Interviewer: The target is 7-carboxy-7-deazaguanine synthase (QueE) from Hyperthermus butylicus: MSRSARRKTSALNTVLRVVEVFASIQGEGPFTGTYSVFVRLAGCNLRCPFCDTRYAWSLEAGKPLGVEELVEEIARYEPSLVVITGGEPLLQRHPLNSLVEGLESLGLRVQLETNGILPAPARDEQLWRVYHVVSPKDVPVRVPGAKLHPSWVDYARATGRAWFKFLVANEQHVREVAEYVAKLGIPRSRVYIMPLTPEKLDMKELLELHSRIASLAVKWRLNFSPRLHLLVQLP

The starting design is a 108-residue minibinder: GSLEELFEEFLEITYEMLLHIYKAMEAAKRGDEETAKKHIEEALKLSEKLLEIARKAGSPELEKLARHLHETIKEMKEAFEKGDFERAIELMWEIIETVFEIIDIIES

Predicted structure:
Amino acid sequence: MSRSARRKTSALNTVLRVVEVFASIQGEGPFTGTYSVFVRLAGCNLRCPFCDTRYAWSLEAGKPLGVEELVEEIARYEPSLVVITGGEPLLQRHPLNSLVEGLESLGLRVQLETNGILPAPARDEQLWRVYHVVSPKDVPVRVPGAKLHPSWVDYARATGRAWFKFLVANEQHVREVAEYVAKLGIPRSRVYIMPLTPEKLDMKELLELHSRIASLAVKWRLNFSPRLHLLVQLP
Amino acid sequence: GSLEELFEEFLEITYEMLLHIYKAMEAAKRGDEETAKKHIEEALKLSEKLLEIARKAGSPELEKLARHLHETIKEMKEAFEKGDFERAIELMWEIIETVFEIIDIIES
Repeated sequence: MSRSARRKTSALNTVLRVVEVFASIQGEGPFTGTYSVFVRLAGCNLRCPFCDTRYAWSLEAGKPLGVEELVEEIARYEPSLVVITGGEPLLQRHPLNSLVEGLESLGLRVQLETNGILPAPARDEQLWRVYHVVSPKDVPVRVPGAKLHPSWVDYARATGRAWFKFLVANEQHVREVAEYVAKLGIPRSRVYIMPLTPEKLDMKELLELHSRIASLAVKWRLNFSPRLHLLVQLP
Repeated sequence: GSLEELFEEFLEITYEMLLHIYKAMEAAKRGDEETAKKHIEEALKLSEKLLEIARKAGSPELEKLARHLHETIKEMKEAFEKGDFERAIELMWEIIETVFEIIDIIES
């Protein structure tokens, strides 16, 4: 292969469509409070009515970035955690595995956020070794086309590197989550309930919703996830 | 159009096809055979279009993958119609892996 053709082929194998890269605090799930760099990938296989990041739904929303260039940009922030999110990051699975390889070679800790529709990592993927927060959208919020792939439960059991996070608004939703995870065999220690924040809430309303859902988490013996970045007004 | 335009169209159709595959599985699980069959038929039509685009792009590697994808979706349709859900799931996994190979070739 000519040098030019080899470089073009490499770019096709090592390019991600990226909406934004920024530093902030991980506000949700088991790593809440961690200084993080967020990498938001373009494209989503859902159109959730409550989505906070609708601007990431289209692949056209992302700019093509080389994986090596992206690794260098992320490293300059000196993050404690790299959060890969989107849209749905697993739509770009192959170059995502290359990104993970690059980040791990620098000793950076990686967490993926996914809606769980696409399958969990295989043992020979770089993604096998990173942390995953899986947010199913079929219960209780019932987004059309959202179905948790069963491999995520197997992956969580085999590796201990996946947690399941559910948006809830009230106790009926929490009951539905409890029934859902029991049916799937997901242990409570791996389950987070998180406030489903409707459109505009003021700070008082946001705190009241957090308090209510946290109380329900205690009552139902589930983990509670805040939306900490909203409470402290970070991106 | 241009080779870049062909690759972009290929990716867009690939993602649309994948969404139909997921919607067919969801409909099947709730017992909605009519909706499942409709989505499988749409996925099959899109896979034929992928093969046409691969040929226009002059990419033997994409053509091989697009042909494999089309054949696998046909097998999935047949397994689904027979009620062989275990086989259909196996073929769904193969479809997904083929889609990711295609994405790897084009986007990486």

How does it sit on the target?

Designer: It has no binding position that can be trusted. All the structures and binding effects here, however plausible, are computed rather than measured.

Interviewer: The first step is D104E, in the binder's fourth helix, where D104 has no reliable contacts. What is the expected outcome?

Designer: Binding is likely as poor as before. Lengthening this acidic side chain leaves the placement uncertain, so the starting design stays.

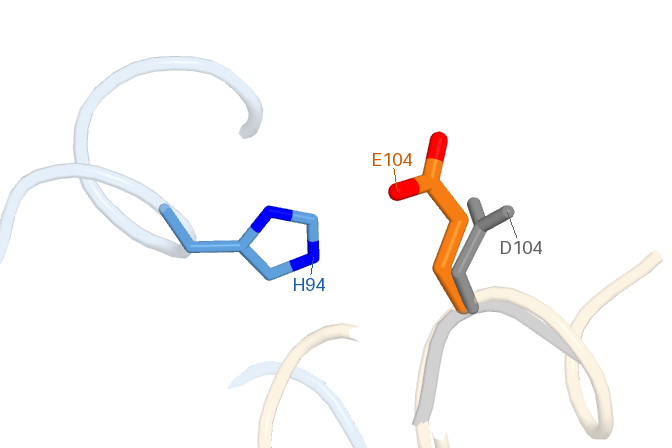
D104E near target H94, with the old binder laid onto the new pose, the old side chain gray, the new one orange and target residues blue. These views use one predicted model apiece and draw its polar contacts as dashes; the text follows the consensus of the predictions, so the two can differ.

Interviewer: L19, in the first helix, also has no definite partner. After L19F, how well does the design bind?

Designer: Probably no better or worse. An aromatic ring in place of leucine still gives no convincing complex, and it is dropped.

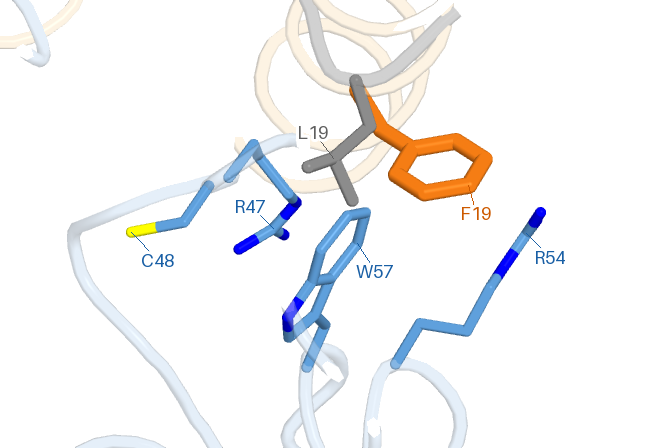
L19F with target R47, C48, R54 and W57, the old binder overlaid on the new pose.

Interviewer: L19E/E90D changes one residue in each of those helices, neither with known contacts. Does binding get better or worse?

Designer: Far better, most likely. The binder now settles into place, with its E19 against target R93 and P119 and forming a salt bridge to R93. Binder D90 holds no lasting contact. Pairing an acid with that arginine, which neither leucine nor phenylalanine can do, is the plausible explanation, though the substitutions arrive together. This becomes the best design so far.

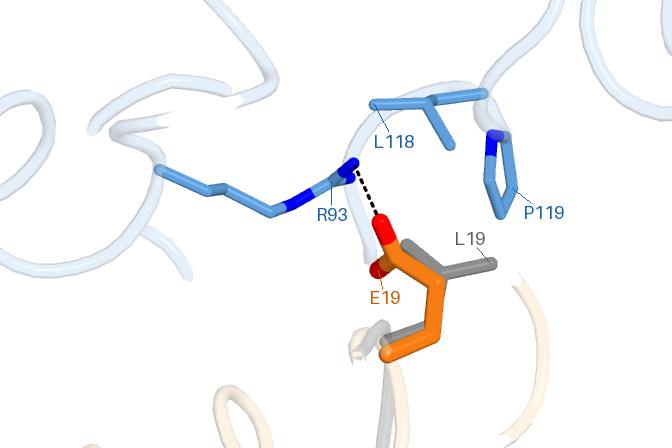
L19E with target R93, L118 and P119, the old binder overlaid on the new pose.

Interviewer: L11Y/D90E replaces two residues with no consistent hold on the target. Should I expect binding to change?

Designer: Yes, it is predicted to worsen, so neither is kept. Both new side chains also stay clear of the target, while binder E107 comes to rest on target R47. These contacts don't explain the decline.

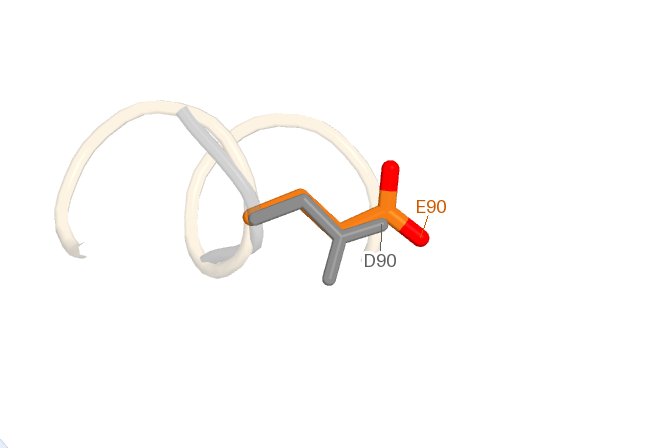
D90E, with no target residue close enough to draw.

Interviewer: Next is D90E/I96L. Binder D90 has no regular partner, and I96 only grazes target L59 and L91. What happens to complex formation?

Designer: It is predicted to be disfavoured, and the pair is dropped. Binder L96 and Y22 now both lie against target L91, and E90 brushes target L12, so added contact need not mean a better design. D90E is common to both recent setbacks, but neither isolates it.

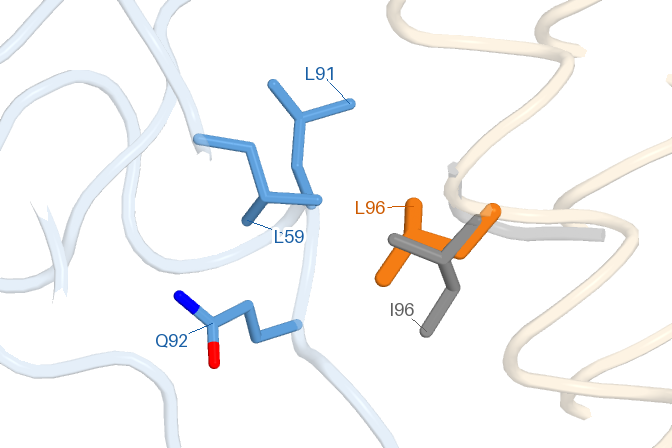
I96L with target L59, L91 and Q92.

Interviewer: E19Y/D90E replaces the glutamate lying against target R93 and P119, along with the unengaged D90. Does that help or hurt?

Designer: It is predicted to hurt badly, and the binder loses its defined position. Tyrosine cannot make the salt bridge to R93, which may be something this version of the design depends on, although position 90 changes too. E19 and D90 stay.

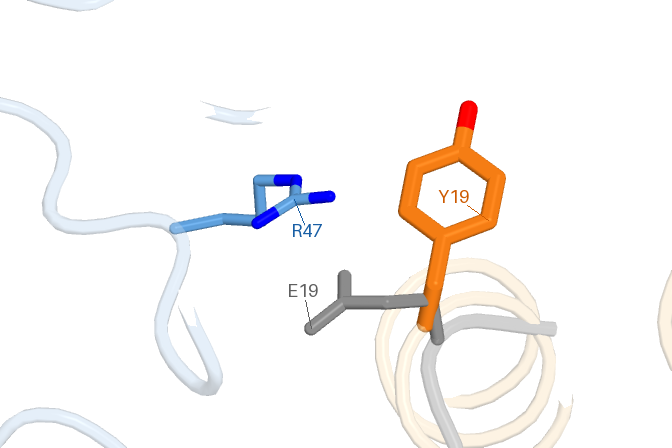
E19Y with target R47, the old binder overlaid on the new pose.

Interviewer: Binder Y15 rests on target N45, I117 and L118, and binder I103 on N45. How does Y15T/I103V compare with the best design so far?

Designer: Binding is likely much impaired, so both are discarded. V103 still reaches N45, while T15 keeps only I117 and L118. Along the first helix, L18 and Y22 move onto target L118, and E8 hydrogen-bonds to the backbone of target G145, but E19 loses target R93 and Y22 loses target H94. My inference is that the smaller side chains let the helix shift, at the cost of its salt bridge.

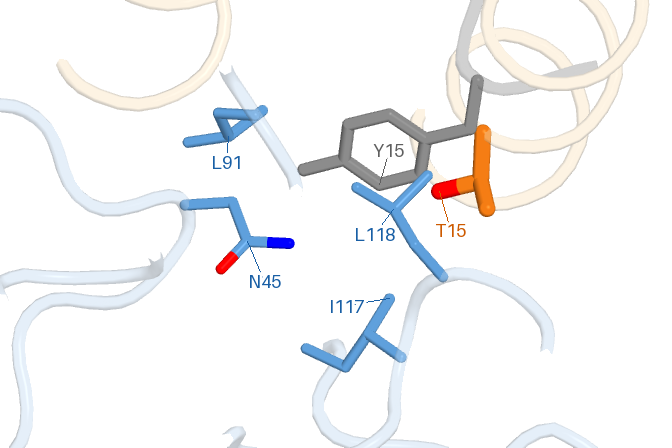
Y15T with target N45, L91, I117 and L118.

Interviewer: Binder E107 skims target N45, R47 and P144, and D90 remains free. After D90E/E107N, how well does it bind?

Designer: Probably better than before. N107 settles against target R47, and E90 finds no stable partner. Binder E19 lies less snugly on target R93 but keeps the salt bridge. A shorter, neutral amide may fit beside R47 more easily, though the credit can't be separated. Position 90 is back to its original glutamate, so the best design so far is the start plus L19E/E107N.

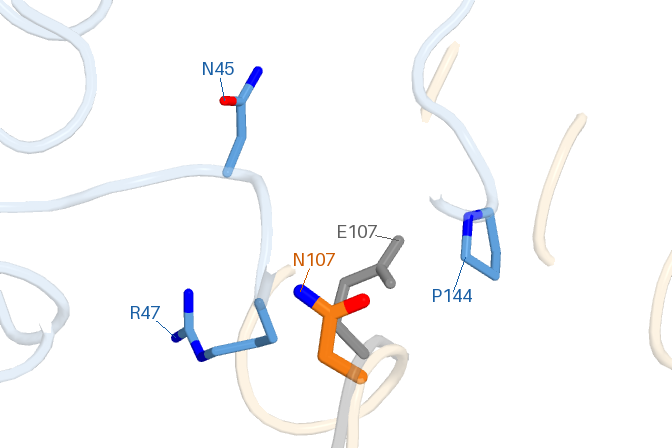
E107N with target N45, R47 and P144.

Interviewer: Now I89A/E90D/N107E. Binder I89 lightly touches target N13 and T14, E90 is unengaged, and N107 leans on target R47. Better or worse?

Designer: Slightly worse, most likely, so none is carried forward. Binder A89 and E86 meet target A11, Y22 meets target Q92, and E26 rests on target H94. E107 has only glancing contact with target N45, R47, P144 and G145. The looser fit at R47 might contribute, but a small change is hard to divide among three substitutions.

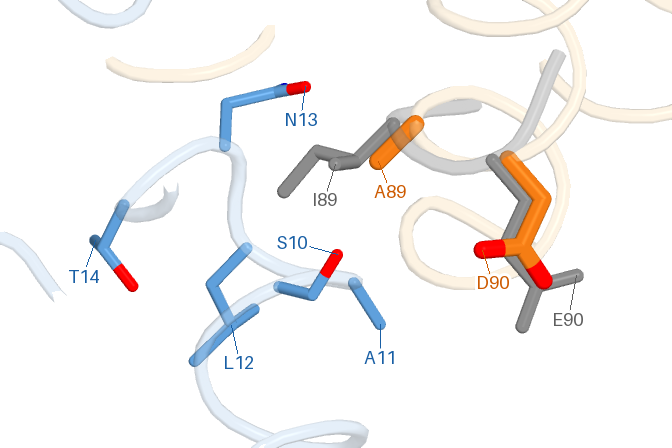
I89A/E90D with target S10, A11, L12, N13 and T14.

Interviewer: F100W/N107E alters the binder's F100, seated on target G43, C44, L59 and L91, and again the asparagine on R47. Should I expect a difference?

Designer: Yes, binding is predicted to worsen greatly, with no dependable placement left. Tryptophan's larger ring system may not fit the space that phenylalanine occupies, though N107E could share the blame. Both are dropped.

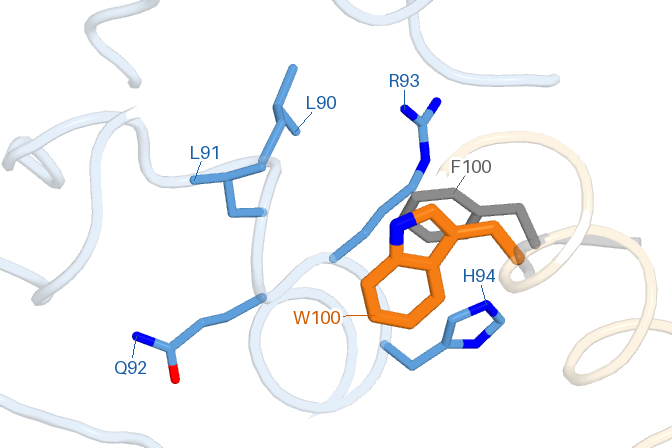
F100W with target L90, L91, Q92, R93 and H94, the old binder overlaid on the new pose.

Interviewer: Binder W93 lies against target V15, R17 and Q92, with N107 still on target R47. What does W93F/N107E do to complex formation?

Designer: It is predicted to be strongly disfavoured, and the pair is not kept. The binder's position is again uncertain. Phenylalanine covers less surface than tryptophan and lacks its hydrogen-bond donor, so this patch may need the larger side chain, with the same caveat about N107E.

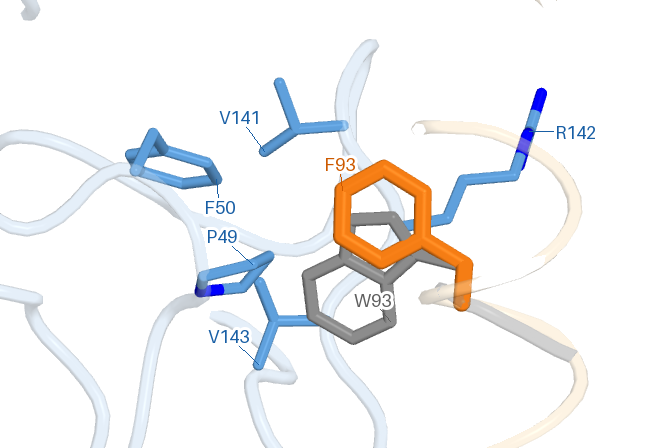
W93F with target P49, F50, V141, R142 and V143, the old binder overlaid on the new pose.

Interviewer: E8D/E16D/N107E shortens two first-helix acids that have no lasting target contacts, and replaces that same asparagine. Does it help or hurt?

Designer: Predicted binding is essentially unchanged, so the best design so far stands. D8 and D16 remain unengaged, and E107 only grazes target N45, R47, P144 and G145. Binder Y22 gains target L91 and Q92, and K29 hydrogen-bonds to target S98. Since N107E is tolerated here, the aromatic substitutions look like the main causes of the two preceding collapses.

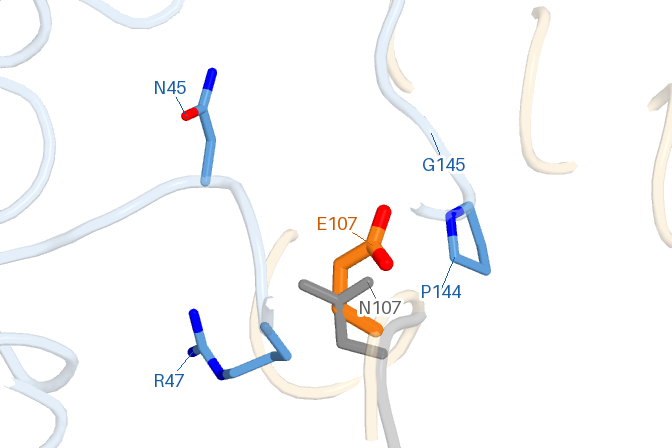
N107E with target N45, R47, P144 and G145.

Interviewer: Binder E19 pairs with target R93 and touches P119, while K23 has no regular partner. What is expected of E19Y/K23R?

Designer: Binding is likely comparable, and the pair is not adopted. Y19 lies against target R93 and P119, and R23 forms a salt bridge with target D124. Binder K29 gains the bond to target S98, while Y15 leaves target L118 and M92 leaves target P95. So the E19 salt bridge is not indispensable. The new charge pair may compensate for it, though this design also has N107, which the earlier Y19 variant lacks.

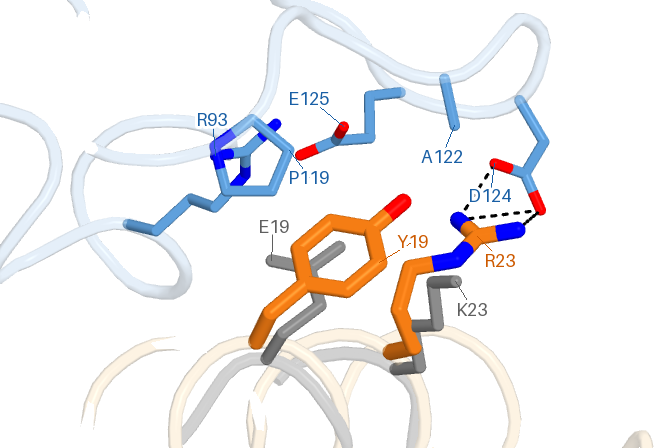
E19Y/K23R with target R93, P119, A122, D124 and E125.

Interviewer: Take K23R/E26L/F100L. Binder K23 is free, E26 hydrogen-bonds to target H94, and F100 covers target G43, C44, L59 and L91. How well does it bind afterwards?

Designer: Probably better than before, and all three are kept. R23 again pairs with target D124, L26 just brushes target H94, D124 and E125, and L100 retains C44 and L59. Binder K29 gives up a salt bridge with target E101 to rest on H94 and bond to S98, while binder R30 bonds to the D124 backbone. Binder Y22 and M92 lose target H94 and P95, respectively. A firmer hold around D124 may explain the gain, but no substitution is isolated.

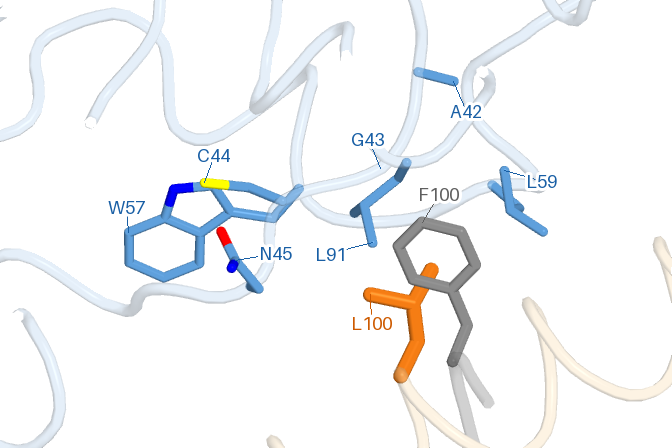
F100L with target A42, G43, C44, N45, W57, L59 and L91.

Interviewer: Which design is best overall?

Designer: That one, which is the start plus L19E/K23R/E26L/F100L/E107N. It has a confidently modelled interface and is predicted to bind far better than the start.

Its sequence is: GSLEELFEEFLEITYEMLEHIYRAMLAAKRGDEETAKKHIEEALKLSEKLLEIARKAGSPELEKLARHLHETIKEMKEAFEKGDFERAIELMWEIIETVLEIIDIINS

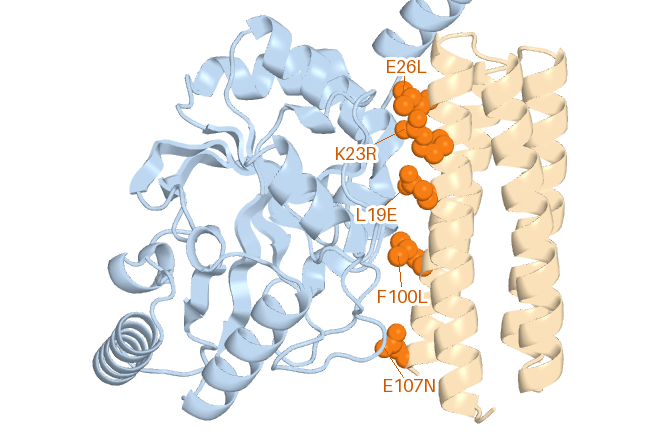
The final complex, with the target pale blue, the binder pale orange and side chains that differ from the start as orange spheres.

Interviewer: What does this target want from a binder?

Designer: The predictions favor two helices sharing the work. The first supplies complementary charges: an acid at 19 for target R93, and arginines at 23 and 30 for target D124. It also offers a large aromatic, Y15, to target N45, I117 and L118, while Y22 hydrogen-bonds to the backbone of target L91. Binder M25, K29, F85 and M92, from both helices, gather around target H94.

On the fourth helix, they favor tryptophan at 93 against target R17, L59, Q92 and P95, and leucine or phenylalanine at 100 against target C44 and L59. Binder I103, acidic D104 and neutral N107 surround target R47.

They argue against shrinking Y15 and I103 together, shrinking W93, enlarging F100, or removing the acid at 19 without support elsewhere, although each of those warnings comes from combined substitutions.